Substitutions in a nanobody designed against the toxin RelE

The target is the bacterial addiction module toxin RelE: MMKTMKKLVWIGDALKQLKQFPEEIKDSIGYALHQVQEGKVPRNAKPLKGLRPAVMEIVSDYDTNTYRTVYTVKIAEVVYVLHCFQKKSKRGIKTPKQEVELIKQRLREAEILSQNKR

The starting binder is this nanobody, numbered sequentially rather than by an antibody scheme: QVQLVESGGGLVQAGGSLRLSCAASGLTSSISITAWFRRAPGKEREFVAAIFRASGLTYYADSVKGRFTISRDHAKNTVSLQMNSLRPEDTAVYYCAAIADHLGVVGTRPEDYDYWGQGTRVTVSA

Predicted complex (target, then binder):
């Protein structure tokens, strides 16, 4: 089976935010994103509800904290990483409205970038 | 800032085993990923395996899965490649490479890596 490697593009400050995460979380997210570039769905990824086109989030846990990495599916041959953030805590499983609005904005940016690409 | 030195290459019969080592020196705490690449005569370098420094997660090219094992020894700043069930097509110069101060996304292309060793030759005879 031939593997096609998708490009990885970071939108806004997503990469800067990821760099602030614990080293083990950065490794886990990097491993998962590599699987996404191969066209696979990581075991720790799930659809982010209420967004179109389809957007996935990688959920990583470390020391009682949850870290989310949100990426696009099916925008050309590119994986756009839209947002990386820490979701505090044991309760409150909803993504804060502020994070959702940023993700929506960056999704629009990714779509524009894909239209201008070769 | 980082120097990588491979060792352990040699001549081995098909079906045999060989263990390569990559010793890192210099600013080794900056390394996020260490990988092995290989170059067969007349071909370009190809990815073999990688290991993450912090987590120990590993990734393998399909052609070596189940036969090769990459591992690390933090105390000695070494990364090893255990190669079992060797085949003539595994004949190549094997290179150690590293990504430093970078997001931990595995690169499978040579241009994704910041530091390179000089290589160690592995010959697998039929």
């Amino acid at each position: 089976m031939m593997k096609t490697m998708k490009k990885l593009v970071w939108i806004g400050d997503a990469l800067k935010q990821l760099k602030q995460f614990p080293e083990e979380i950065k490794d886990s997210i990097g491993y998962a994103l590599h699987q996404v570039q191969e066209g696979k769905v990581p075991r720790n990824a799930k659809p982010l509800k209420g967004l179109r086109p389809a957007v996935m989030e990688i959920v990583s846990d470390y020391d009682t904290n949850t870290y989310r990495t949100v990426y696009t599916v099916k925008i050309a041959e590119v994986v756009y990483v839209l947002h990386c953030f820490q979701k505090k805590s044991k309760r409150g499983i909803k993504t804060p409205k502020q994070e959702v609005e940023l993700i929506k904005q960056r999704l629009r940016e990714a779509e524009i970038l894909s239209q201008n690409k070769r | 800032q980082v120097q990588l030195v491979e060792s352990g290459g040699g001549l081995v019969q098909a079906g045999g085993s060989l263990r390569l080592s990559c010793a890192a020196s210099g600013l080794t705490s900056s390394i996020s990923i260490t990988a092995w690449f290989r170059r067969a005569p007349g071909k370009e370098r190809e990815f073999v395996a990688a290991i993450f420094r912090a987590s120990g997660l590993t990734y393998y090219a399909d052609s070596v899965k189940g036969r090769f094992t990459i591992s690390r020894d933090h105390a000695k700043n070494t990364v090893s490649l255990q190669m079992n069930s060797l085949r003539p097509e595994d004949t190549a110069v094997y290179y150690c490479a590293a990504i430093a101060d970078h997001l931990g996304v595995v690169g499978t292309r040579p241009e994704d890596y910041d530091y390179w060793g000089q290589g160690t030759r592995v010959t697998v005879s039929a």

Every structure and outcome here is a computed estimate, and none has been measured.

What happens if the nanobody takes R53S and T108V? The variant underperforms the starting design, our reference, in silico. Arg53 in CDR2 only grazes target Asp27, as Thr108 in CDR3 does target Met5 and His34. The variant cannot be placed reliably, and such light contacts do not explain why.

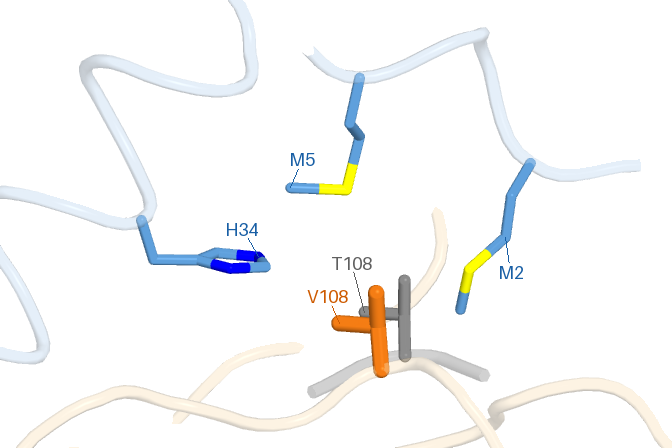
T108V, with the old side chain gray, the new one orange, and target Met2, Met5 and His34 blue. Only one of the repeated predictions is pictured each time, with dashes for its possible hydrogen bonds; only those that persist from model to model count as bonds in the text.

How do A54S and Y59H fare in CDR2? They are predicted to be damaging. Ala54 rests against target Glu23 and hydrogen-bonds through its backbone to Asp27, while Tyr59 packs against and hydrogen-bonds to target His34 and Glu38. No dependable pose remains, perhaps because the shorter histidine cannot reach both partners.

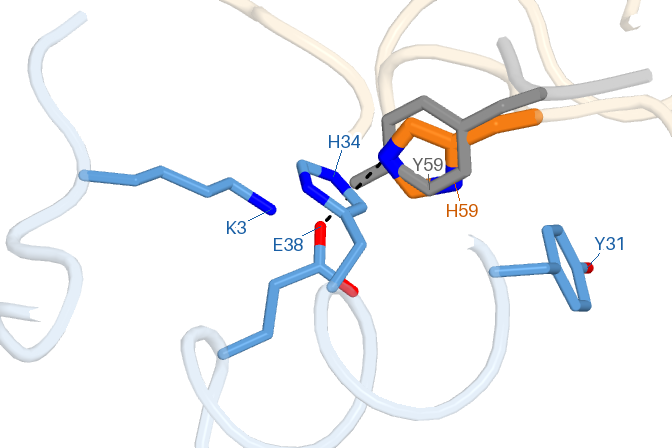
Y59H beside target Tyr31, His34 and Glu38.

What about A54Q with G104S in CDR3? This pair also underperforms in silico. Ala54 sits against target Glu23, and Gly104 skims target Asp27, Gly30 and Tyr31. Enlarging either small residue may crowd the interface, though the new arrangement is uncertain.

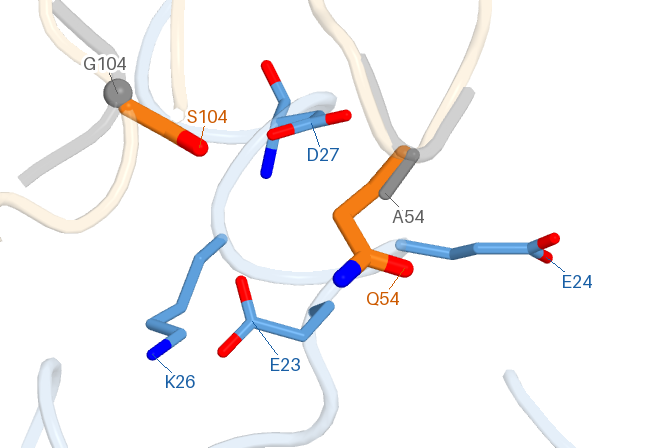
A54Q and G104S laid onto the reference pose, near target Glu23, Lys26 and Asp27.

And if A54N accompanies F52Y? The prediction is unfavorable. The binder's Phe52 lies against target Asp27 and Tyr31, where an added hydroxyl could be costly to bury. With no clear pose, the larger residue at 54 is equally suspect.

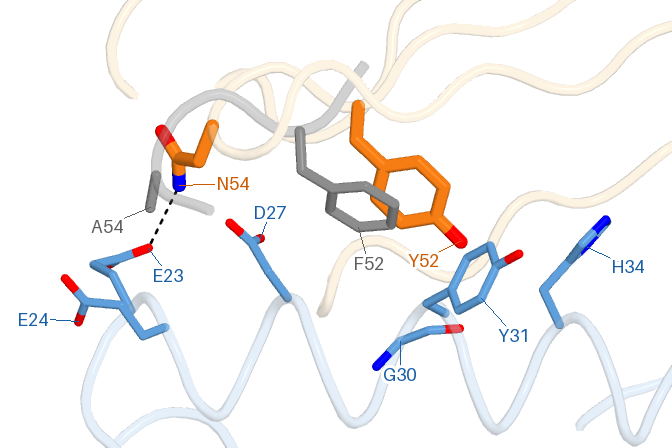
F52Y and A54N with target Glu23, Asp27 and Tyr31.

What does Y59H do alongside L103Y? The variant falls behind the reference in silico. Leu103 in CDR3 meets a hydrophobic target patch of Trp10, Leu15 and Leu18. A bulkier, more polar tyrosine may fit poorly there, but losing the binder's Tyr59 could also account for the unsettled placement.

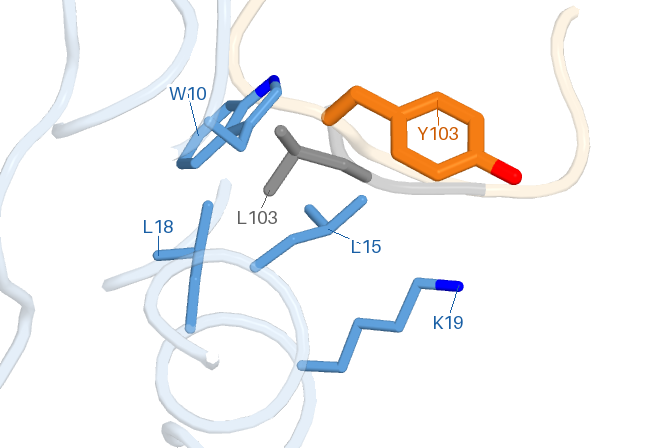
L103Y beside target Trp10, Leu15 and Leu18.

Where do S55Y and V105Q take the design? Together they are predicted to be damaging. Ser55 hydrogen-bonds to target Asp27 through both backbone and side chain, and Val105 covers target Gly30. Both replacements need more room, which may be why no convincing complex emerges.

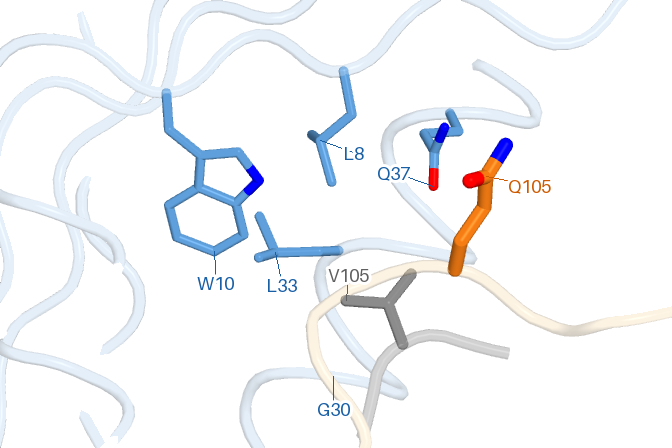
V105Q among target Leu8, Gly30, Leu33 and Gln37.

How would F52K with L103I compare? It underperforms in silico. Lysine removes the ring lying on target Asp27 and Tyr31, and isoleucine changes the shape offered to target Trp10, Leu15 and Leu18. Poorer packing is plausible, but the pose is too doubtful to show it.

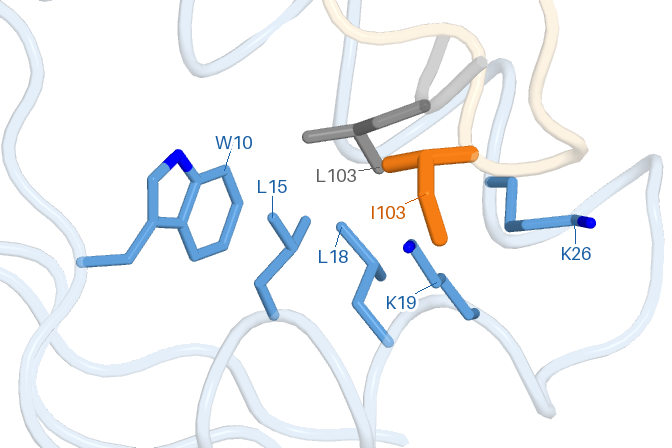
L103I near target Trp10, Leu15 and Leu18.

What follows from V106I and D112S in CDR3? The combination is predicted to be damaging. Val106 touches target His34 and hydrogen-bonds to it through the backbone, whereas Asp112 has no lasting target contact. Without a trustworthy new pose, the contacts cannot assign the blame.

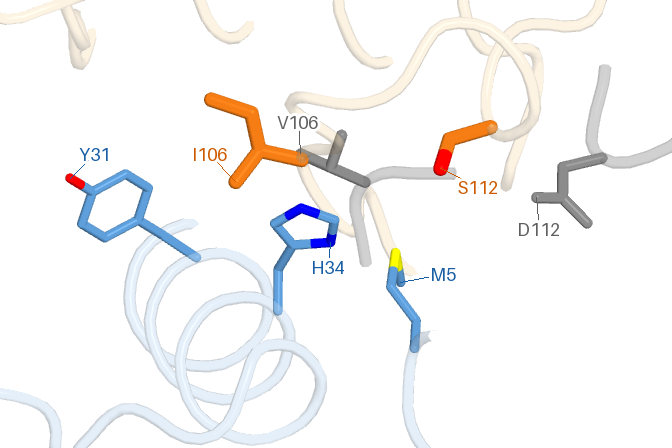
V106I and D112S with target Met5, Tyr31 and His34.

What if CDR2 takes two amides, L57Q and Y59N? The result underperforms in silico. Leu57 leans on target Tyr31, and Tyr59 spans target His34 and Glu38. The amides offer less nonpolar surface to this helix, possibly explaining why the nanobody's position becomes unclear.

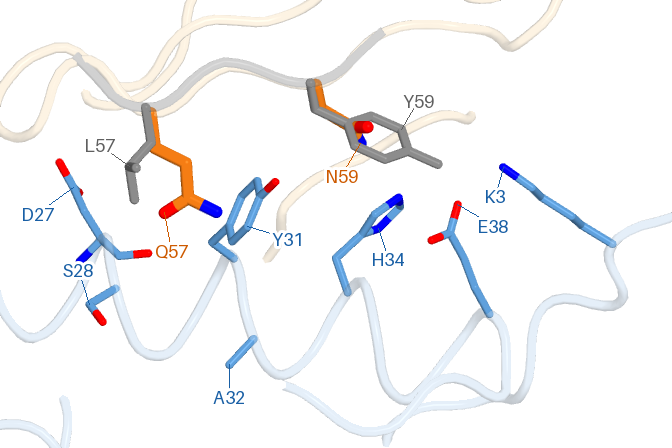
L57Q and Y59N laid onto the reference pose, near target Tyr31, His34 and Glu38.

How does that loop respond to F52L, S55R and L57T? The trio is predicted to be damaging. Arginine might seem a natural partner for target Asp27, but it replaces a compact serine already bonded there, while the other substitutions shrink the side chains against target Tyr31. The modelling settles on no firm alternative.

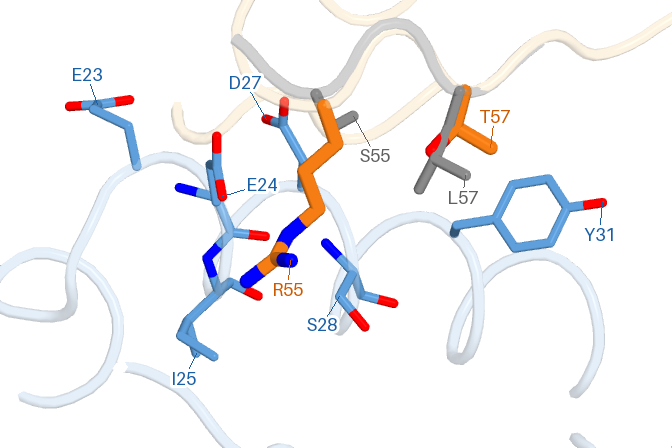
S55R and L57T laid onto the reference pose, near target Glu24, Asp27 and Tyr31.

What comes of pairing V105T with V106I? This is predicted to be strongly advantageous, and the variant becomes the reference. Where Val105 covered target Gly30, Thr105 packs against target Leu8 and hydrogen-bonds to Gln37. Threonine keeps valine's branched shape but adds a hydroxyl, which seems to suit this partly polar spot. Ile106 no longer shows the backbone bond to target His34, yet packs against both His34 and Tyr31.

Elsewhere, the binder's Asp101 gains a salt bridge to target Lys19 and its His102 a hydrogen bond to target Asp27, while its Leu103 eases off target Trp10 and Leu15. V106I underperformed alongside D112S, so context appears to matter, but neither substitution is tested alone.

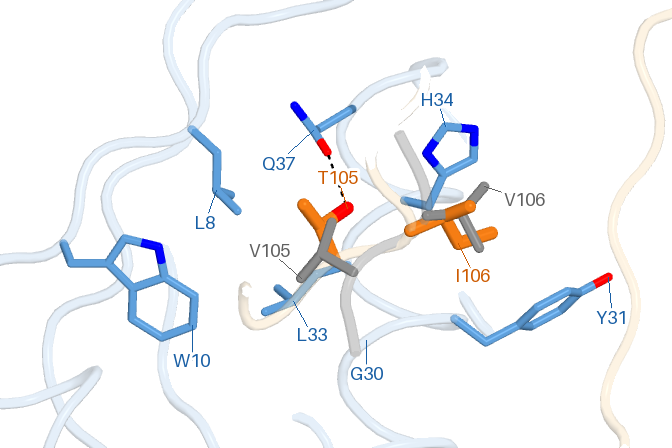
V105T and V106I with target Leu8, Tyr31, His34 and Gln37.

From this reference, what do A54S, H102F and T105G do? They underperform badly in silico. His102 lies against target Lys26, and phenylalanine cannot reproduce its bond to target Asp27. Glycine removes the side chain reaching target Leu8 and Gln37. Either loss, or the change beside target Glu23, might explain the lack of a credible pose.

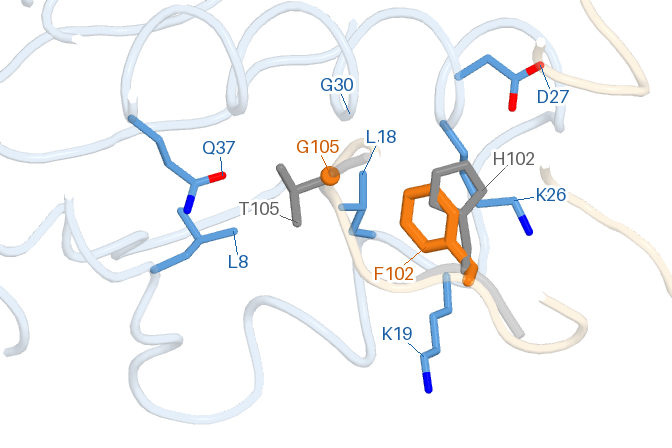
H102F and T105G with target Leu8, Lys26, Asp27 and Gln37.

What about T58A, I99A and L103M? This variant outperforms the reference in silico and replaces it. Residue 58 brushes target Tyr31 before and after, residue 99 has no steady target partner, and Met103 only skims target Trp10 and Leu15, as leucine did. The binder's Phe52 gains packing against target Gly30, while its Ala54 loses the backbone bond to target Asp27. These contacts do not readily explain the gain.

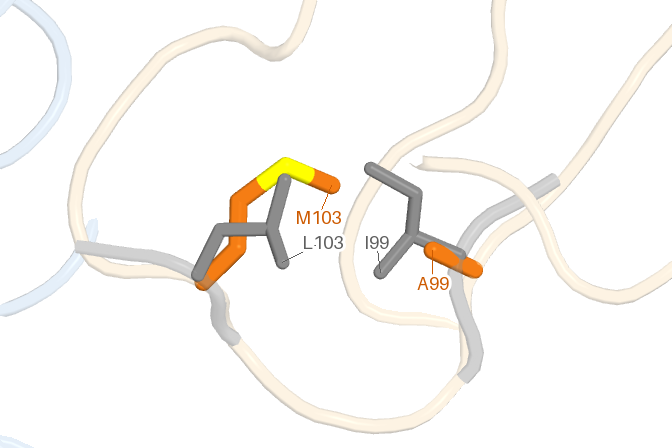
L103M and I99A, with no target residue close enough to draw.

How does the design take A58F, Y59S and T105L? They are predicted to be severely damaging. Serine is probably too short to replace Tyr59 against target Tyr31, His34 and Glu38, leucine lacks the hydroxyl for target Gln37, and phenylalanine adds bulk near target Tyr31. The resulting placement is unreliable, and any of the three could contribute.

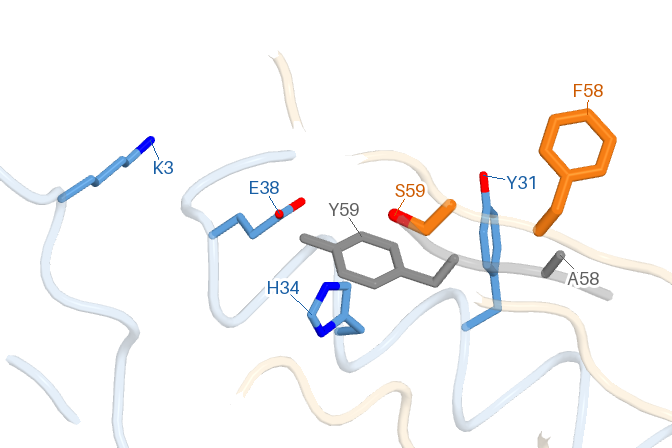
Y59S and A58F beside target Tyr31, His34 and Glu38.

And what of T34N, A54F and T108S? In silico, the variant underperforms by a wide margin. The binder's Thr34, in CDR1, makes no persistent target contact, and its Thr108 only grazes target His34. A large ring replacing Ala54 against target Glu23 is a plausible cause, though no well-defined pose confirms it.

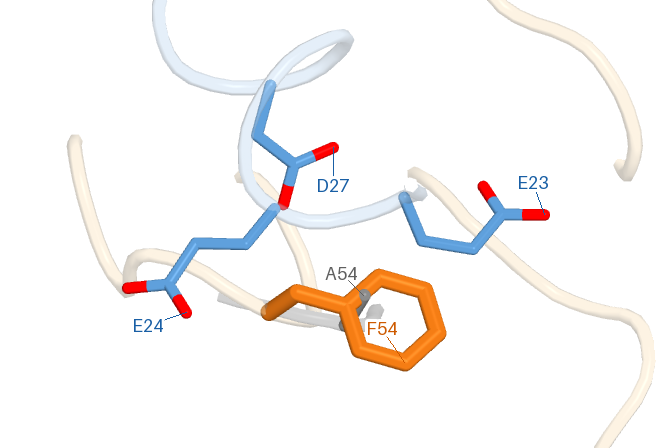
A54F near target Glu23, Glu24 and Asp27.

The best design overall carries T58A, I99A, L103M, V105T and V106I, and far outperforms the start in silico: QVQLVESGGGLVQAGGSLRLSCAASGLTSSISITAWFRRAPGKEREFVAAIFRASGLAYYADSVKGRFTISRDHAKNTVSLQMNSLRPEDTAVYYCAAAADHMGTIGTRPEDYDYWGQGTRVTVSA

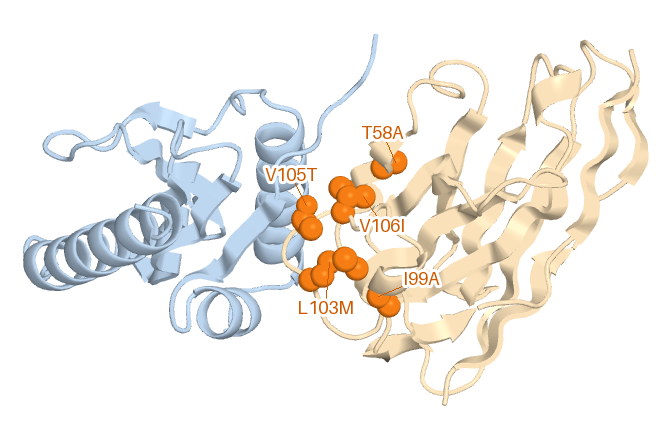
The final complex, with RelE pale blue, the nanobody pale orange, and side chains that differ from the start as orange spheres.

What, then, does RelE want from a binder? In an interface modelled with moderate confidence, the predictions favor covering its helical surface from Glu23 to Glu38 with a mixture of packing and hydrogen bonds. In CDR2, that means aromatic Phe52 over target Asp27, Gly30 and Tyr31, small Ala54 beside target Glu23, and hydroxyl-bearing Ser55 and nonpolar Leu57 at target Asp27. Tyr59 supplies a ring and a hydroxyl for target His34 and Glu38.

In CDR3, they favor polar His102 at target Lys26 and Asp27, compact Thr105 between target Leu8 and Gln37, and hydrophobic Ile106 against target Tyr31 and His34. Two acidic binder residues, Asp101 and framework Asp62, form salt bridges with target Lys19 and Lys3, respectively.

The predictions discourage enlarging binder positions 54 and 55, replacing Phe52 or Tyr59, and removing the hydrogen-bonding side chains at 102 and 105. Each of these cautions is an inference from substitutions made in combination.